# Nanobody variants against a bacterial thioredoxin family protein

The surface covered by the binder on this bacterial thioredoxin family protein is made of loops and parts of neighbouring helices. The loops present a tryptophan, a phenylalanine and stretches of accessible backbone, while acidic and basic side chains come from both loops and helices. The binder is a 121-residue nanobody (VHH) that meets this surface with its three variable loops, CDR1 to CDR3, and part of its framework.

Target sequence: MKQRKRILGGLAGAALIVSSTTAIAQANREESIYPEPEVAPKEIKAALAKAGREHKRVILDFGGDWCGDCRVLDRFFHQEPNASLVKAHFVLVHVNIGQFDRNQEIAKQYGVPLAKGVPALAVLDAKGHPVFSQKQGEFESMRKMDPASVTQFLKRWKR

Starting nanobody: DVQLVESGGGLVQPGGSLRLSCAASGFTFSTALMGWFRQAPGKEREFIGAILVSSGKTYYEVSEKGRFTISRDNSKNTLYLQMNSLRPEDTAVYYCAAASPENFLKGFAYWGQGTLVTVSS

Predicted starting complex, target first:
Amino acid sequence: MKQRKRILGGLAGAALIVSSTTAIAQANREESIYPEPEVAPKEIKAALAKAGREHKRVILDFGGDWCGDCRVLDRFFHQEPNASLVKAHFVLVHVNIGQFDRNQEIAKQYGVPLAKGVPALAVLDAKGHPVFSQKQGEFESMRKMDPASVTQFLKRWKR
Amino acid sequence: DVQLVESGGGLVQPGGSLRLSCAASGFTFSTALMGWFRQAPGKEREFIGAILVSSGKTYYEVSEKGRFTISRDNSKNTLYLQMNSLRPEDTAVYYCAAASPENFLKGFAYWGQGTLVTVSS
């Protein structure tokens, strides 16, 4: 297996000395959106607590860095007016699904069928109850959708 | 019974091309999430990519982008992997896999027996 280094916060000691591969440079140029799969439970718990304090909802965004439409959706979340809507009304959590082999139990818990494609969204109230779960791949073709579709979604599902 | 049968493997020279096929039966192919994997000798099985059959949308592992293309033919219930610019390190057993709606929560639950691709000069 080729040594593929993502930006690893916990393993930094030797990385300063040997980081010269093209694969590392490419990984740095492709901005990471989805954290390690195993952090998802802690991030969801923190997001629910923050949503409770701030009277917001939680968006769960299931996908992976390899997913082009996932990157487009994330870009749309960070463009105006969507960025302001997200900041005002939601806590956004990226849930890494690996190669469709990680965090399926979380997707099941919130009613999101990953086999219908990604990116896939759920919206939770601050108590963790889903108020929306993507059932039919509504966002799988984000490269063919415009930011206004995301705006309508955010306005629909904000608190 | 779900069955996935890979074919099209064989010996190919470096720089060559192969097209693998996966004949699928026993489930609704037209709405399936299908995938390709490979396992080189002494290595763990690795993901190549996936296709949502209904839309034709593909997902690729970053390292394989550009050389391999996944496609399907709904009329034949067949999944394809087009492999170009083959290298000796592409030598592996290639597997197709399926996640059906009934079992999508277990990821790729159904697997073929594989077809061997050998890239050698």

All structures and binding outcomes here are predictions from a modelled interface, not measurements. Numbering is sequential along each chain and follows no antibody scheme. Each trial makes one change to the baseline, the best design up to that point, and is compared with it.

## CDR1 and CDR2 around target Phe100 and Val118

Trial 1, p.Leu33Ile in CDR1, is predicted to be tolerated, ranking about level with the starting design. Either side chain rests against target Phe100 and Ala115, which suggests that both shapes fit this nonpolar spot. Elsewhere, binder Leu105 gains contact with target Gln104 and Glu105, while hydrogen bonds are lost from binder Lys57 to the target Glu140 backbone and from binder Glu61 to target Gln99. The change is not carried forward.

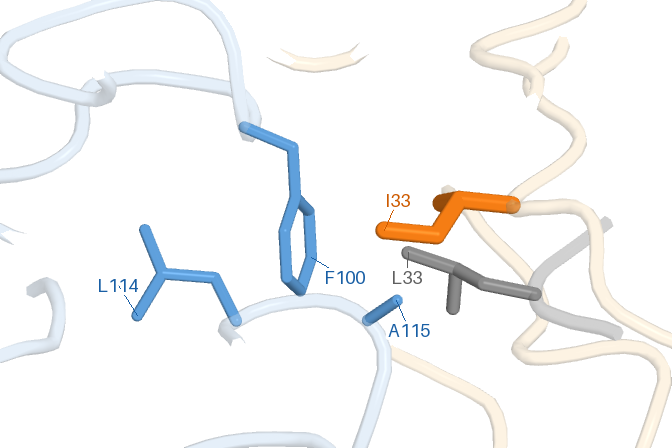
The p.Leu33Ile change, with the old side chain in gray, the new one in orange, and target Phe100, Leu114 and Ala115 in blue. Each close-up shows one of several predicted models, with close polar atoms joined by dashes; a bond that most other predictions lack is treated as absent in the text.

In trial 2, p.Leu33Phe gives a variant that is less likely to bind, by the model. No reliable pose emerges, so it is unclear what becomes of leucine's contacts with target Phe100 and Ala115. Since isoleucine is accepted, the position may have room for a medium aliphatic group but not for a rigid ring.

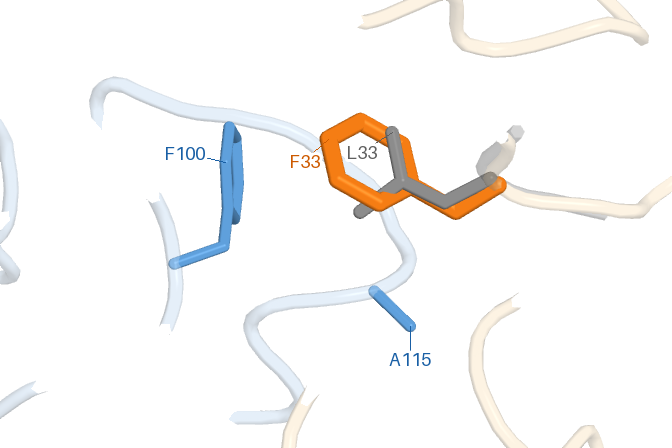
The p.Leu33Phe variant laid onto the baseline pose, beside target Phe100 and Ala115.

Trial 3 introduces p.Tyr59Phe in CDR2 and is predicted to be damaging. The baseline tyrosine lies against target Trp66, Phe100 and Val118 and hydrogen-bonds to the backbone of that valine. Phenylalanine keeps the ring but lacks the hydroxyl, making loss of this bond a plausible cause, although the variant cannot be placed with confidence.

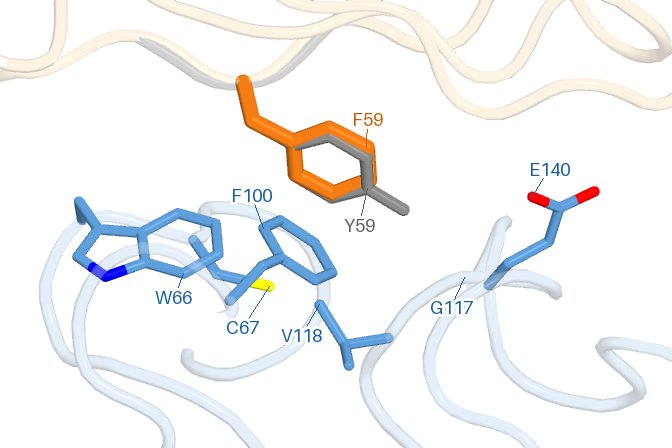
The p.Tyr59Phe variant superposed on the baseline pose, with target Trp66, Phe100 and Val118.

With p.Leu52Arg, also in CDR2, the trial 4 variant is expected to be a weaker binder. Leucine only grazes target Ala115, Lys116, Gly117 and Glu140. Arginine would bring a long, positive side chain toward a patch that holds both charges, but the modelled complex is too uncertain to show what goes amiss.

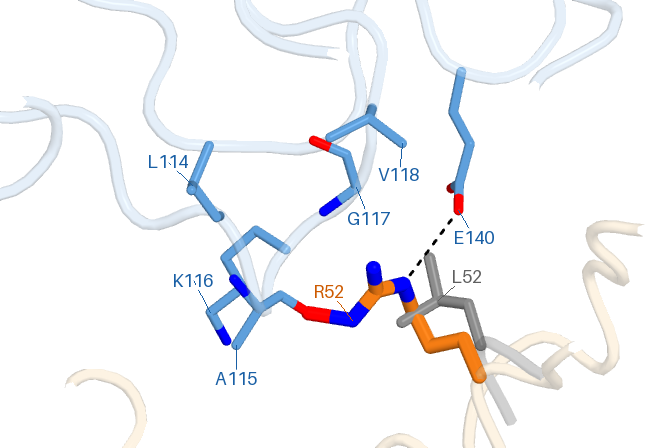
The p.Leu52Arg change near target Ala115, Lys116, Gly117 and Glu140.

## The CDR3 base and CDR2 at the target's aromatic loops

Trial 5, p.Phe108Gly in CDR3, is predicted to be severely damaging. Binder Phe108 packs against target Phe100, and glycine leaves no side chain to do so. The variant has no dependable pose. Lost aromatic packing and a more flexible CDR3 could both contribute.

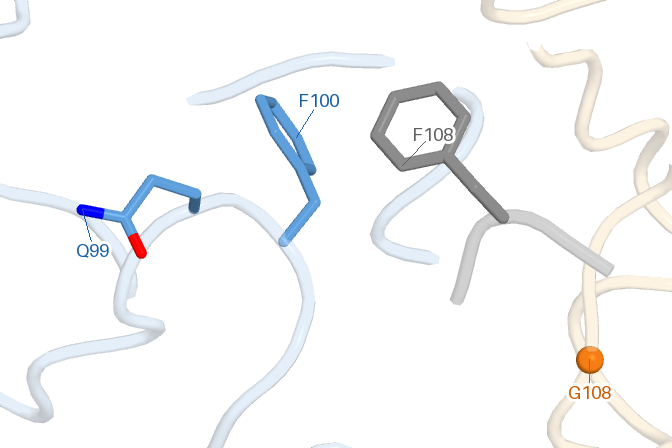
The p.Phe108Gly variant laid onto the baseline pose, next to target Gln99 and Phe100.

The neighbouring change p.Gly107Asn, in trial 6, leaves the nanobody less likely to bind, by the model. The glycine sits at the edge of contact with target Phe100 and Gln104, and the asparagine variant finds no convincing placement. Space may be tight here, or the loop may need a backbone conformation that glycine adopts more easily.

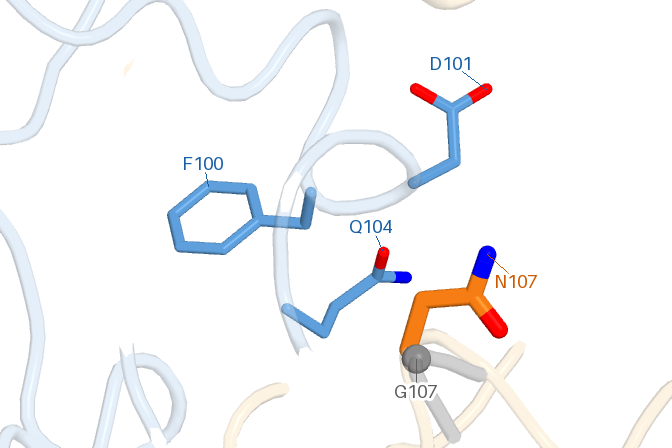
The p.Gly107Asn change with target Phe100, Asp101 and Gln104.

Trial 7 makes p.Tyr59Leu, and the result is expected to be a much weaker binder. Leucine offers neither the flat ring that meets target Trp66, Phe100 and Val118 nor a group that can hydrogen-bond to the valine's backbone. The pose is unresolved, but a larger penalty than with phenylalanine suggests that the ring matters as well as the hydroxyl.

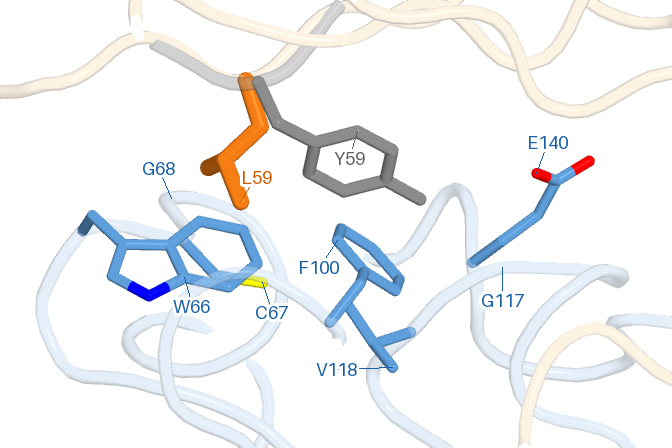
The p.Tyr59Leu variant overlaid on the baseline pose, among target Trp66, Phe100 and Val118.

Trial 8, p.Phe108Trp, is predicted to be strongly advantageous. Tryptophan preserves the packing against target Phe100 and adds a hydrogen bond to the target Gln99 backbone. Its indole combines a broad aromatic face with an NH donor, which probably suits a spot where a nonpolar ring adjoins exposed backbone. Binder Phe104 also gains contact with target Phe100, and binder Leu105 with target Gln104 and Glu105, while binder Glu61 loses its hydrogen bond to target Gln99. This variant becomes the baseline.

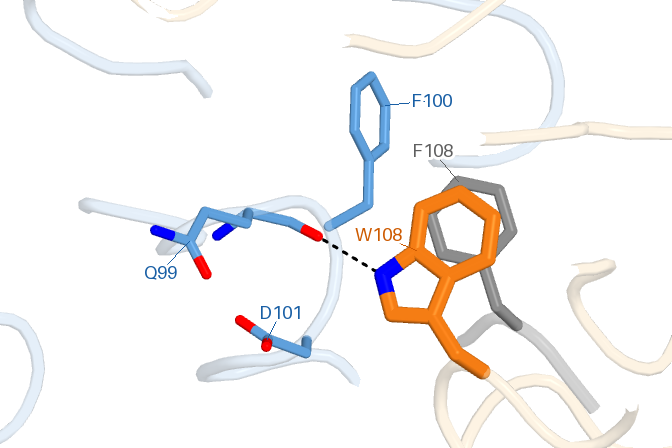
The p.Phe108Trp change beside target Gln99, Phe100 and Asp101.

## CDR3 and CDR2 between target Phe100 and Lys116

In trial 9, p.Phe104Arg in CDR3 makes the design far less likely to bind, by the model. In the baseline, binder Phe104 nestles against target Phe100, Gln104, Leu114 and Ala115, whereas arginine holds no steady contact. The pose shifts, and binder Ala50 parts from target Phe100. A charged group appears to be a poor substitute for a ring on this largely nonpolar patch.

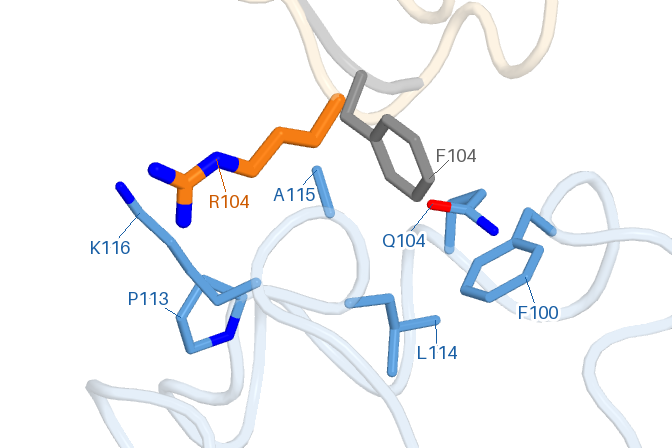
The p.Phe104Arg change with target Phe100, Gln104, Leu114 and Ala115.

Trial 10 applies p.Leu52Arg to the baseline carrying Trp108, where it is predicted to be highly damaging. Leucine here packs against target Lys116. Arginine keeps that contact, hydrogen-bonds to the lysine's backbone and forms a salt bridge with target Glu140, but it also brings its positive charge close to that of the lysine. The nanobody moves, and its Ala50 loses contact with target Phe100. Repulsion and displacement may add to the cost of confining a charged group here.

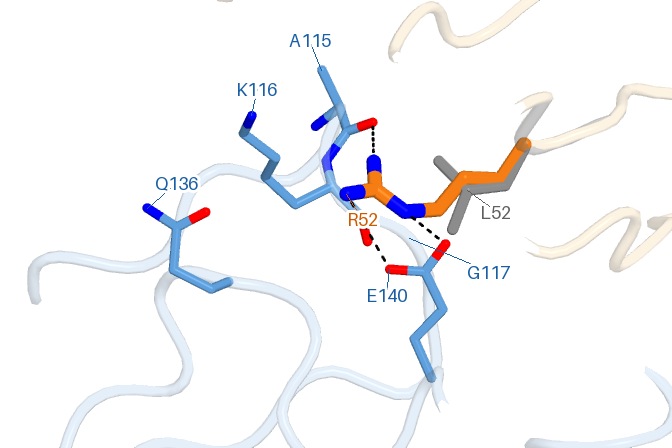
The p.Leu52Arg change, with the old binder laid onto the new pose, near target Lys116, Gly117 and Glu140.

The CDR2 change p.Ala50Met, in trial 11, is expected to yield a much weaker binder. Alanine and methionine both touch target Phe100, so the contacts do not explain the result. One possibility is that the longer side chain crowds a space suited to a methyl group.

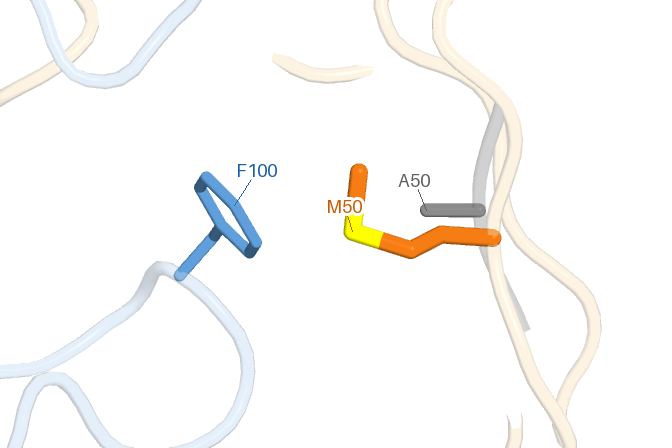
The p.Ala50Met change facing target Phe100.

With p.Ala99Ile in CDR3, the trial 12 variant is expected to be a stronger binder. Alanine makes no lasting contact with the target, while isoleucine reaches target Phe100, plausibly filling a nonpolar gap beside the ring. Nearby packing is redistributed: binder Ala50 leaves target Phe100, and binder Phe104 gives up target Phe100 and Leu114 while gaining target Lys108. The change joins p.Phe108Trp in the baseline.

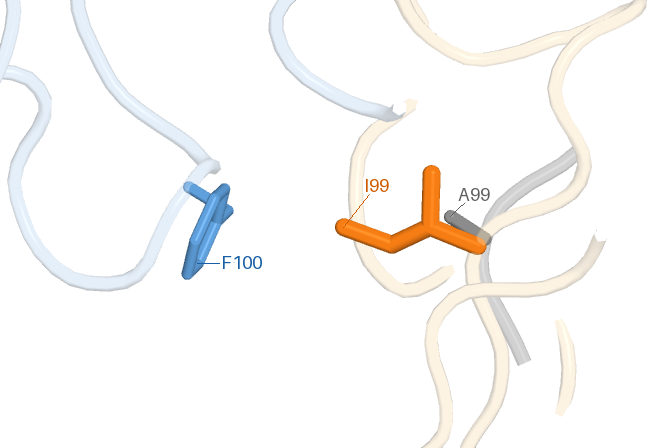
The p.Ala99Ile change alongside target Phe100.

## CDR2 at target Trp66 and the Val118 backbone

Trial 13, p.Tyr59Gln, is predicted to be damaging. Glutamine retains the contacts with target Trp66 and Val118, including the backbone hydrogen bond, but does not reach target Phe100. In the binder's framework, Phe47 gains packing with target Trp66, and Val62 gains a backbone-to-backbone hydrogen bond with the same residue. Binder Ala50 regains target Phe100, while binder Phe104 loses target Lys108. Taken with the phenylalanine variant, this suggests that neither the hydrogen bond nor the ring alone can stand in for tyrosine.

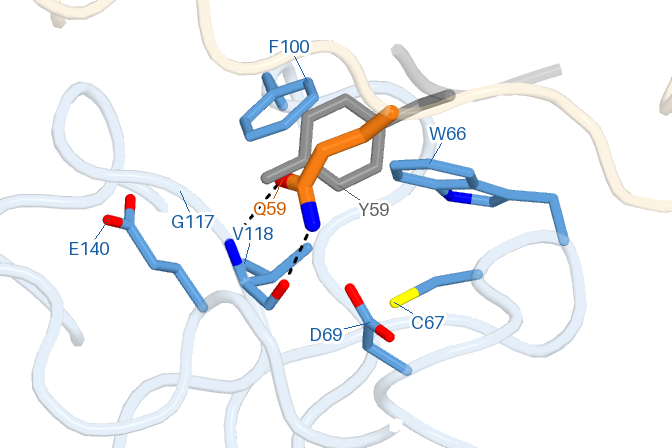
The p.Tyr59Gln change among target Trp66, Phe100 and Val118.

After p.Tyr59Arg in trial 14, the nanobody is much less likely to bind, by the model. There is no trustworthy pose from which to read new contacts. Arginine can donate hydrogen bonds, but its charge and flexibility probably fit poorly where tyrosine lies against target Trp66, Phe100 and Val118.

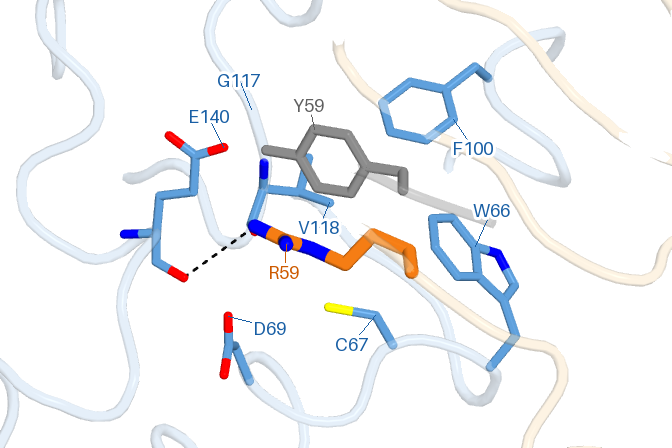
The p.Tyr59Arg change with target Trp66, Asp69, Phe100 and Val118.

## The charged margins of the site

Trial 15 places p.Leu105Lys in CDR3, a change predicted to be severely damaging. Leucine lies along a target helix, against Gln104, Glu105 and Lys108. The new lysine only brushes target Gln104 and forms no salt bridge with target Glu105, and binder Phe104 loses its contact with target Lys108. Although these helix residues have polar tips, their carbon stems seem to favor a nonpolar partner.

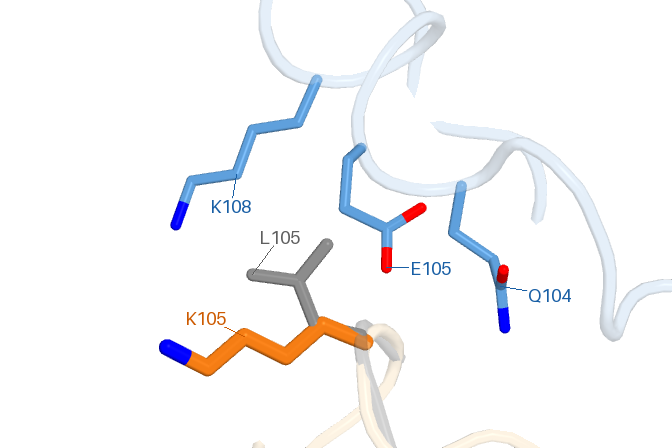
The p.Leu105Lys change beside target Gln104, Glu105 and Lys108.

In trial 16, p.Leu52Arg on the baseline carrying Ile99 and Trp108 is expected to give a weaker binder. Like leucine, arginine packs against target Lys116, and it adds a hydrogen bond to that residue's backbone and a salt bridge with target Glu140. These contacts do not account for the decline. Because the change fares poorly on all three baselines, the cost of ordering arginine and removing its surrounding water may exceed what its polar contacts return.

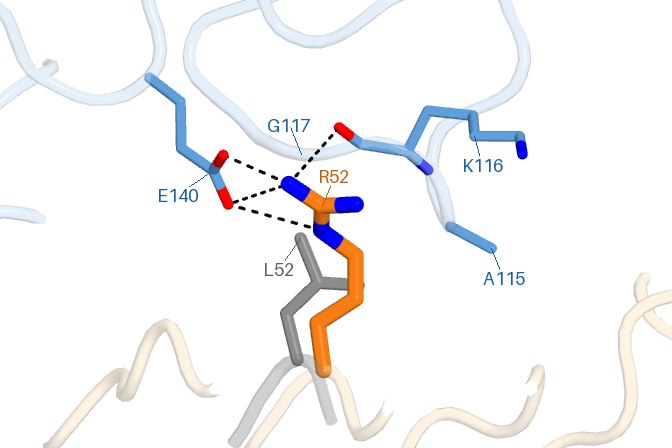
The p.Leu52Arg change next to target Ala115, Lys116, Gly117 and Glu140.

Trial 17, p.Gly107Arg, produces a variant that is far less likely to bind, by the model. Glycine makes only glancing contact with target Asp101 and Gln104, whereas arginine rests on that aspartate and hydrogen-bonds to its backbone. Binder Phe104 meanwhile trades target Lys108 for target Leu114 and Ala115. Together with the asparagine result, this suggests that a side chain here disturbs how CDR3 sits, even when it makes contacts of its own.

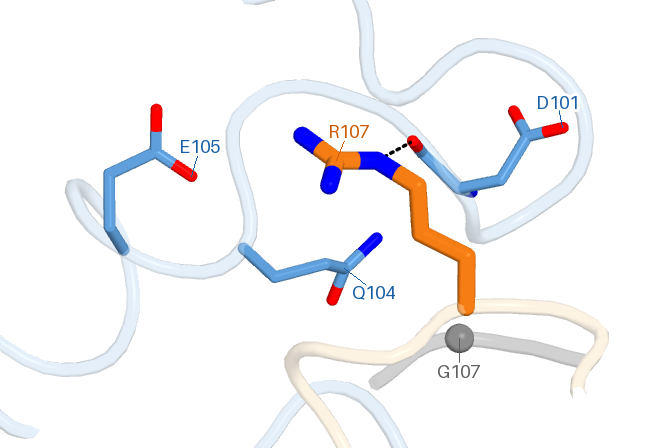
The p.Gly107Arg change near target Asp101, Gln104 and Glu105.

## The interface as a whole

The best design of the series is p.Ala99Ile/p.Phe108Trp. It is expected to be a much stronger binder than the starting nanobody, and its interface is predicted with moderate confidence.

Final nanobody: DVQLVESGGGLVQPGGSLRLSCAASGFTFSTALMGWFRQAPGKEREFIGAILVSSGKTYYEVSEKGRFTISRDNSKNTLYLQMNSLRPEDTAVYYCAAISPENFLKGWAYWGQGTLVTVSS

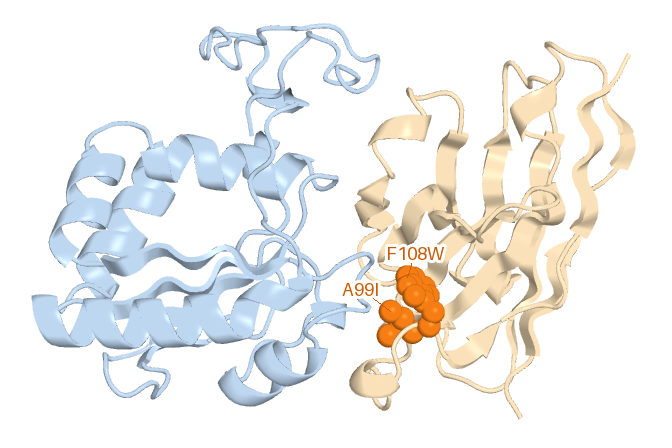
The whole final complex, with the target in pale blue, the binder in pale orange and the side chains of p.Ala99Ile/p.Phe108Trp as orange spheres.

The predictions favor a binder that surrounds target Phe100 with well-fitted nonpolar groups, supplied in the final design by Leu33, Tyr59 and Ile99. Binder position 33 suits leucine or isoleucine, and position 99 does better with isoleucine than with alanine. At position 59, tyrosine outranks every replacement tried, probably because it combines aromatic packing with a hydrogen bond to the target Val118 backbone.

In CDR3, the model prefers tryptophan at position 108, which in the final complex hydrogen-bonds to the target Gln99 backbone and packs against target Asp101 rather than Phe100. It also prefers hydrophobic side chains at binder positions 104 and 105, lying on the helix that bears target Gln104 and Lys108. Binder Lys57 forms a salt bridge with target Asp69 and hydrogen bonds to the backbone of target Val118 and Glu140, while framework Phe47 and Val62 meet target Gln99 and Trp66, respectively. These three binder positions are not varied, so their importance is untested.

The predictions argue against a phenylalanine at binder position 33, added bulk at Ala50, a side chain at Gly107 and loss of the ring at position 108. They also disfavor the positive side chains tried at positions 52, 59, 104, 105 and 107, despite the acidic residues on the target. On this surface, the model favors close nonpolar packing and aromatic side chains that can hydrogen-bond to the backbone over added positive charge.